# Editing a nanobody against PqqD

The starting nanobody meets the bacterial pyrroloquinoline quinone biosynthesis protein PqqD mainly through its CDR3 loop, which pairs with a target strand and reaches toward neighbouring helices. All structures and outcomes here come from computation, not experiment.

Target: MLKSGQAFLQQRFRKDPDFVYRRIAQECLVVPIRHQVGDLNYIYVLNPVADRIWELLDGQNTVQEIRDRLLAEFKATAQEVEQDLREFLEQLVEIGGIKEA

Starting design: QVQLVESGGGLVQAGGSLRLSCAASGNLPNIINAGWYRQTPGSQRELVATIEAVDNKWAGNTNYVDSVKGRFTISGDNAKNTVYLQMSSLKPEDTAVYYCNLSLRLSRIGWSIVYWGQGTQVTVSS

The predicted pose of the binder on its target:
Amino acid sequence: MLKSGQAFLQQRFRKDPDFVYRRIAQECLVVPIRHQVGDLNYIYVLNPVADRIWELLDGQNTVQEIRDRLLAEFKATAQEVEQDLREFLEQLVEIGGIKEA
Amino acid sequence: QVQLVESGGGLVQAGGSLRLSCAASGNLPNIINAGWYRQTPGSQRELVATIEAVDNKWAGNTNYVDSVKGRFTISGDNAKNTVYLQMSSLKPEDTAVYYCNLSLRLSRIGWSIVYWGQGTQVTVSS
Repeated sequence: MLKSGQAFLQQRFRKDPDFVYRRIAQECLVVPIRHQVGDLNYIYVLNPVADRIWELLDGQNTVQEIRDRLLAEFKATAQEVEQDLREFLEQLVEIGGIKEA
Repeated sequence: QVQLVESGGGLVQAGGSLRLSCAASGNLPNIINAGWYRQTPGSQRELVATIEAVDNKWAGNTNYVDSVKGRFTISGDNAKNTVYLQMSSLKPEDTAVYYCNLSLRLSRIGWSIVYWGQGTQVTVSS
């Protein structure tokens, strides 16, 4: 569950080992590892911003540190980055791709 | 979860026609595109045709591999959540398993999920 306000910015997340990153040609993919369900019929495709966020979700960076890195590397406002980051992290938690560290 | 089910394959004589259907189950928010691909044993999947969505409707650009231009047409029916591949003037080299896929945008930052169907066999006899 994502916190709100300043508490959110202090959270740290790490990737779930059941989600495998692959770079194939010019695409960055995250593939859920098949477990006790049948064949998976989907994959996730990450654009450059999502790819960078995925990389930075290492259990050590706070959300604020990730935001600050993105602001230094991409043309966006702090409001845009925080909104995008919150939305993406919510989705990653929902699918089980990350957990709070 | 979205599931894609292809149908409409089968055996057809050269010069004949088939219409493939790709029916999607589930909610389809924020559609990017759909496509048809084909594969023969021992080869990689080959793009056949794509159709882009505009405002969540199948109304965008289409694209085709050169070998099917003028013979195949991709289209969609939003009410039925179905994408079609109309195949005409079929040749033996069109023989393959045909797969559809569907791409949905998950967020503003541009990450997406791509679903695949299980495939339908098309066999074109001489």

Numbering is sequential along each chain, and residues are the binder's unless marked as the target's. S112, V114 and W116 make backbone hydrogen bonds with target V45, I43 and N41, while I109 and W111 rest on largely hydrophobic surface. Each candidate edits the parent sequence, the best design so far.

## Candidate 1: L106Y+R108N+W111F

L106 touches target Y44, R108 forms salt bridges with target E80 and D84, and W111 nestles among target Y44, L46, F88, Q91, L92 and I95. Do these edits impair binding?

Result: Yes, predicted binding is severely impaired, with no reliable pose. Losing the charge or tryptophan's hydrogen bond to target Q91 could contribute.

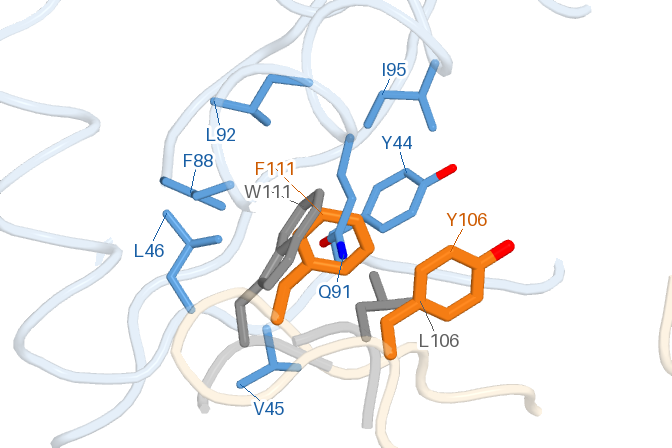
W111F and L106Y near target Y44, F88 and Q91, with old side chains gray, new ones orange and target residues blue. The close-ups each come from a single predicted structure, whose polar contacts are dashed; the text counts only contacts that most of the models share.

## Candidate 2: I109V+I113L

I109 contacts target V49, A50, D84 and F88; I113 lies against target Y42 and Y44. Should we worry about these swaps?

Result: Yes, binding is predicted to worsen greatly, and the pose is uncertain. Both stay hydrophobic, so shape may matter.

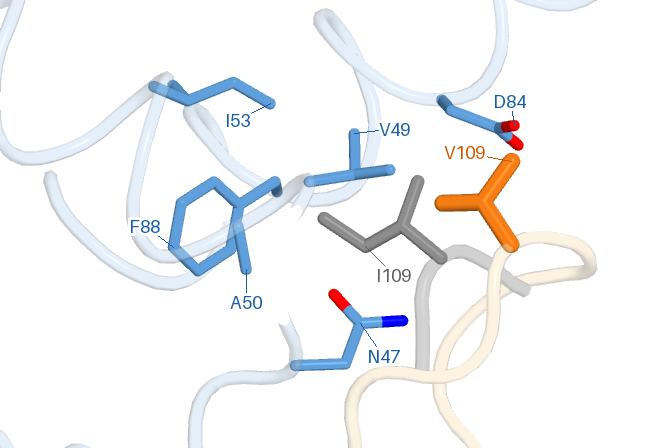
I109V near target V49, A50 and F88.

## Candidate 3: I113L

Now only the isoleucine against target Y42 and Y44 changes. Is affinity lost or gained?

Result: Much predicted affinity is lost, and no dependable pose emerges. Leucine's different branching may fit poorly here.

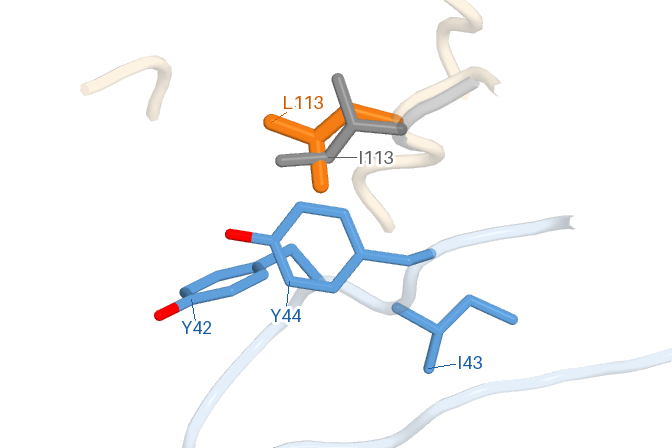
I113L beside target Y42 and Y44.

## Candidate 4: Y115N

Y115 leans on target Y42. Would asparagine bind better or worse?

Result: Far worse, the prediction says, with no clear placement. This pose may depend on the aromatic contact.

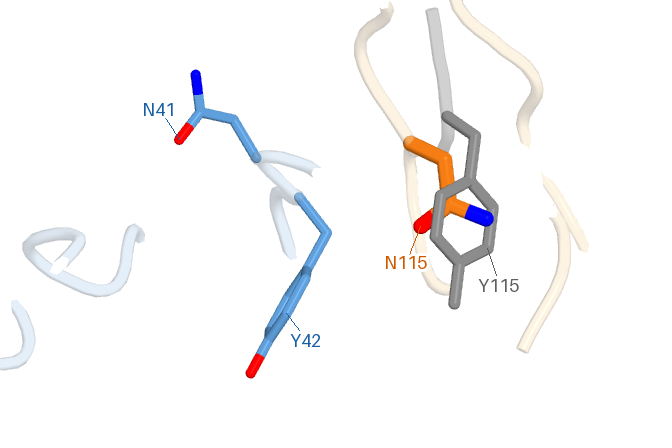
Y115N beside target N41 and Y42.

## Candidate 5: L106E+V114W

L106 touches target Y44, and V114 pairs with the backbone of target I43. Do these edits impair binding?

Result: Yes, modelled binding suffers badly and the pose is unresolved. Either charge at a hydrophobic contact or added bulk could be responsible.

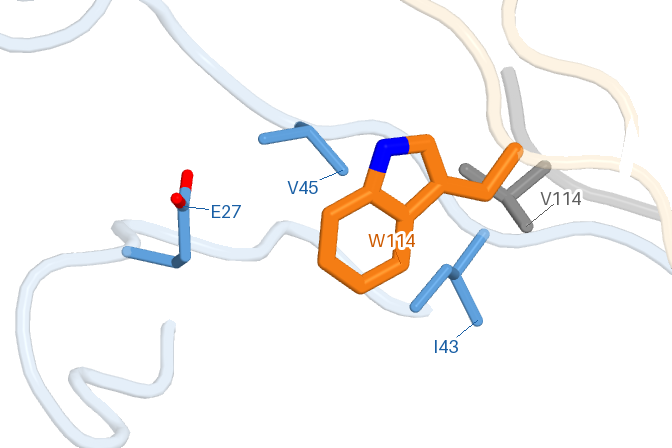
V114W near target E27, I43 and V45.

## Candidate 6: S107D

S107 sits against target E87. Is aspartate cause for concern?

Result: Yes, predicted binding falls sharply, leaving no trustworthy pose. Repulsion between the two acids is plausible.

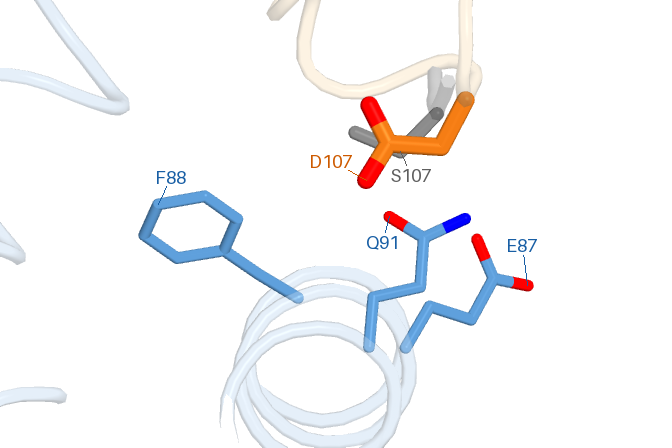
S107D near target E87 and Q91.

## Candidate 7: S107K+S112M+V114I

S107 meets target E87, while S112 and V114 pair with the target strand. Does this variant lose or gain affinity?

Result: It loses heavily in the model and has no settled pose. Any attraction between lysine and target E87 is apparently insufficient.

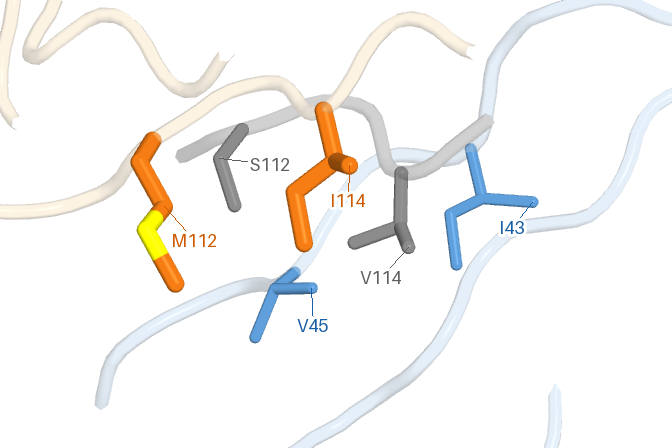
V114I and S112M beside target I43 and V45.

## Candidate 8: R108K+G110N+W111V

R108 pairs with target acids, G110 grazes target V45 and N47, and W111 covers the patch around target F88. Would binding be better or worse?

Result: Much worse, as computed, with no convincing pose. Valine probably cannot fill tryptophan's space, though the edits are not separated.

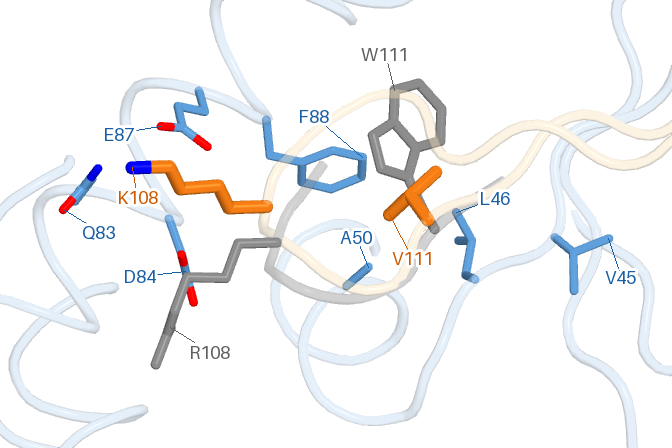
W111V and R108K near target L46, D84 and F88.

## Candidate 9: Y115L

Leucine replaces the ring resting on target Y42. Does that impair binding?

Result: Yes, predicted binding is far weaker and placement is uncertain. Hydrophobicity alone seems not to replace tyrosine.

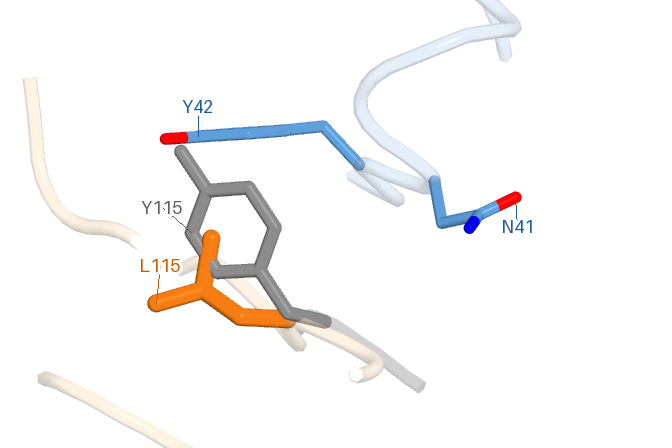
Y115L beside target N41 and Y42.

## Candidate 10: I31L+W58F+G110W

I31 in CDR1 and W58 in CDR2 make no lasting target contact, and G110 only brushes target V45 and N47. Should we fear for binding?

Result: No, predicted binding improves, and this becomes the parent sequence. W110 bonds to the backbone of target N47 and packs against target N47, V49, I53, D84, L85 and F88, while S107, R108 and I109 give up some packing. L31 and F58 stay out of steady contact, so W110's added surface is the likeliest, though unproven, cause.

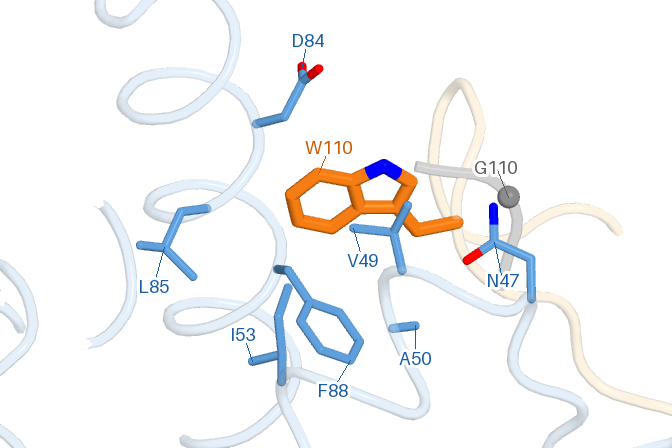
G110W among target V49, I53, L85 and F88.

## Candidate 11: S112M

S112 pairs with the backbone of target V45. Does methionine lose or gain affinity?

Result: It loses a great deal of predicted affinity and lacks a reliable pose. A longer side chain may disturb the pairing.

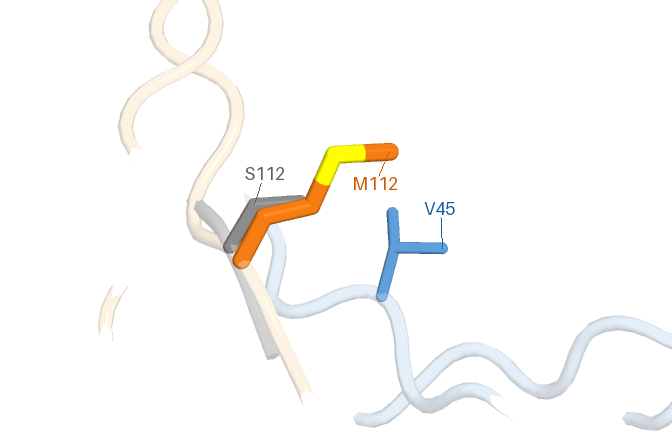
S112M beside target V45.

## Candidate 12: L106G

L106 touches target Y44, and its backbone bonds to target Q91. Would glycine bind better or worse?

Result: Far worse in the model, with the pose undetermined. Glycine removes the packing side chain and probably loosens the loop.

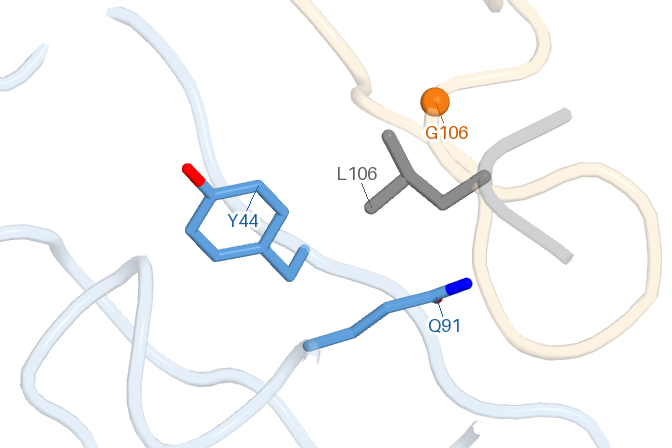
L106G near target Y44 and Q91.

## Candidate 13: L106S+V114W

L106 meets target Y44, and V114 pairs with target I43. Do these edits impair binding?

Result: Yes, computed binding drops steeply, without a clear pose. Losing leucine may suffice, so tryptophan's effect remains unknown.

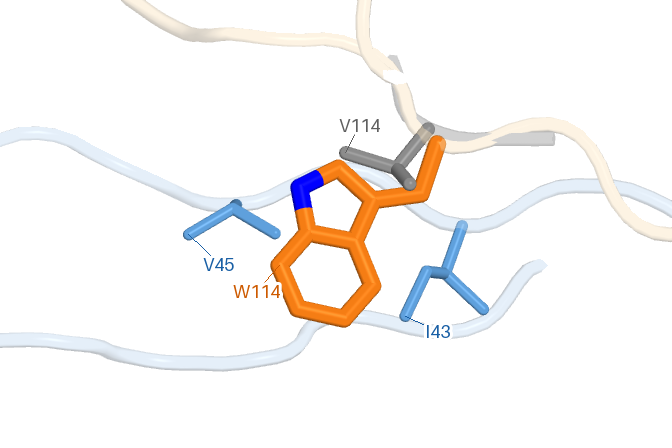
V114W beside target I43 and V45.

## Candidate 14: S112V

Valine, which generally favors strands, replaces the serine paired with target V45. Should we worry?

Result: Yes, binding is predicted to worsen greatly, and no firm pose appears. As with methionine, this arrangement may need something small or polar.

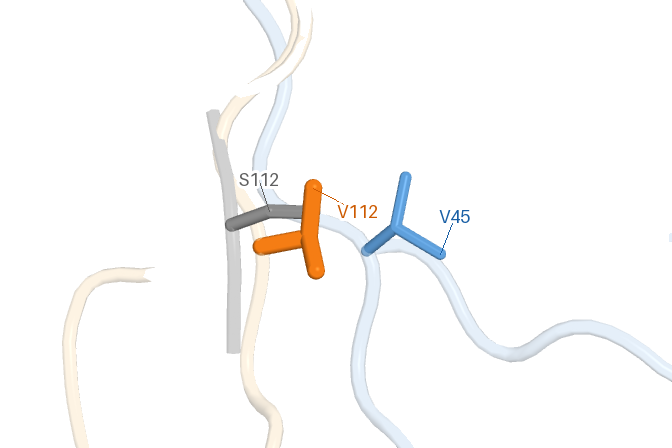
S112V beside target V45.

## Candidate 15: P29R+Y115N

P29 in CDR1 has no stable target contact, and Y115 rests on target Y42. Is affinity lost or gained?

Result: Predicted affinity is gained, and both edits enter the parent sequence. N115 packs against target N41 and pairs with its backbone, while R29 finds no steady partner. The pose shifts: V2 bonds to target Y42, S107 regains target E87, and I109 replaces W110 in backbone pairing with target N47. Y115N fared badly alone in the starting design, so its effect probably depends on P29R or the inherited edits.

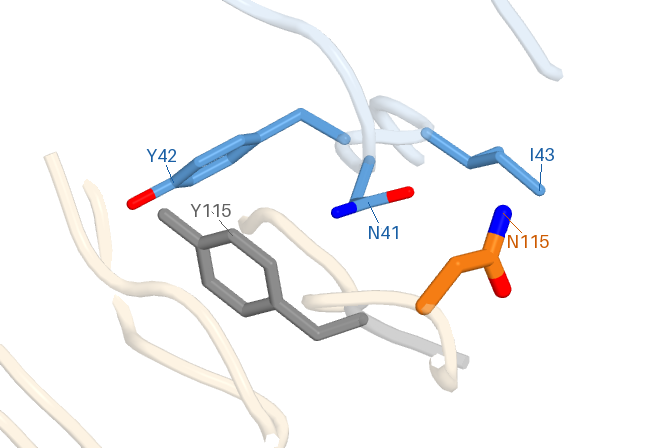
Y115N near target N41, Y42 and I43.

## Candidate 16: K57L

K57 in CDR2 makes no consistent target contact. Would leucine bind better or worse?

Result: Better, by prediction, and K57L is carried forward. L57 makes no consistent contact either, so the contacts do not explain the gain.

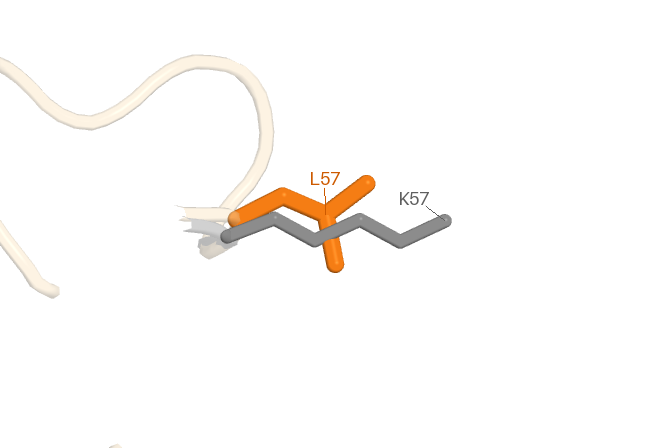
K57L, with no target residue close enough to draw.

## Candidate 17: I113L

In the current pose, I113 pairs with the backbone of target I43 and touches target V45. Does leucine impair binding here?

Result: Yes, predicted binding is impaired. Both contacts persist and offer no explanation, though isoleucine's stronger preference for strands would fit candidate 3 too.

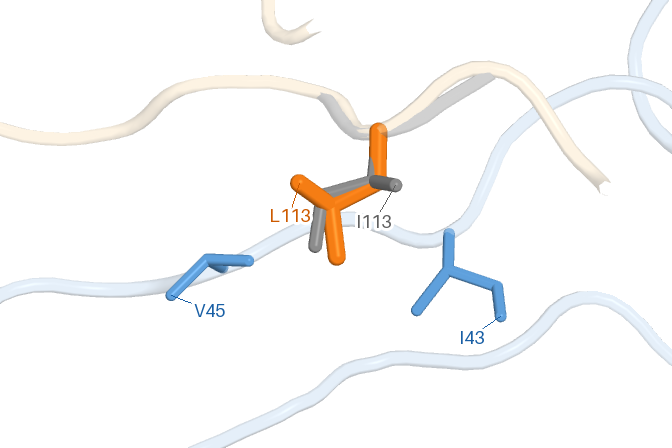
I113L beside target I43 and V45.

## Candidate 18: L104F+S107H+S112N

In CDR3, L104 skims target Y42, S107 meets target E87, and S112 now lies against target Y42 and Y44. Are larger residues a worry?

Result: Yes, modelled binding is far worse, with no dependable pose. Crowding is plausible, but no single edit can be blamed.

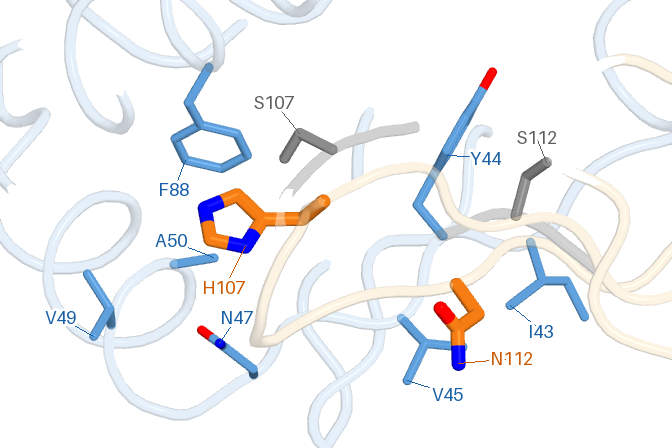
S112N and S107H laid onto the parent sequence's pose, near target Y44, V45 and F88.

## Candidate 19: W110T+S112T+I113T

W110 now occupies the patch around target L46, F88 and L92, while S112 and I113 line the target strand. Do threonines lose or gain affinity?

Result: They lose much predicted affinity, and the pose is unresolved. Removing the large ring is a likely contributor.

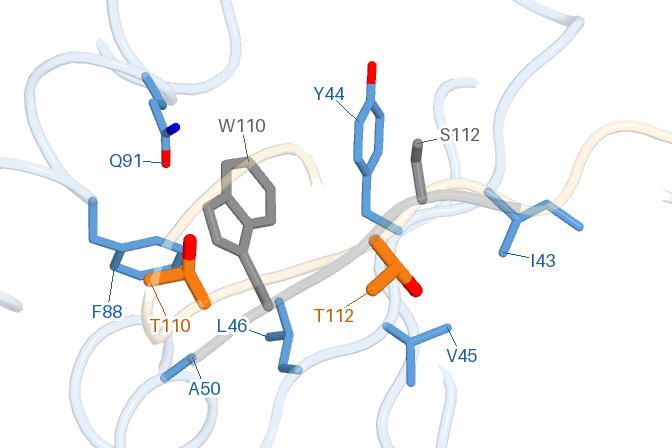
W110T and S112T laid onto the parent sequence's pose, near target Y44, L46 and F88.

## What this target wants

The best design is candidate 16, carrying P29R+I31L+K57L+W58F+G110W+Y115N. It is predicted to bind far better than the start, through a confidently modelled interface.

Final design: QVQLVESGGGLVQAGGSLRLSCAASGNLRNLINAGWYRQTPGSQRELVATIEAVDNLFAGNTNYVDSVKGRFTISGDNAKNTVYLQMSSLKPEDTAVYYCNLSLRLSRIWWSIVNWGQGTQVTVSS

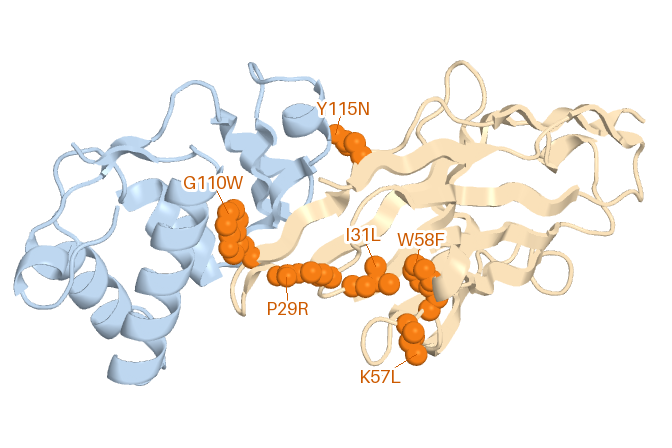
The final complex, with the target pale blue, the binder pale orange and changed side chains as orange spheres.

The predictions favor a CDR3 that pairs its backbone along the target strand: I109, W111, I113 and N115 bond to target N47, V45, I43 and N41, respectively. They also favor a tryptophan on the patch formed by target Y44, L46, F88, L92 and I95, hydrogen bonding to target Q91. W110 ends up in this role, originally W111's, as the following stretch slips by one residue.

Around that anchor, the favored design keeps hydrophobic L106 and I109, branched I113, small serines at 107 and 112, and positive R108 beside target D84. Leucine at 57 helps for reasons the contacts do not reveal.

The predictions argue against glycine at 106, aspartate at 107, leucine at 113 and, at least in the earlier pose, methionine or valine at 112. Position 115 depends on context, with tyrosine favored at the start and asparagine fitting the shifted pose.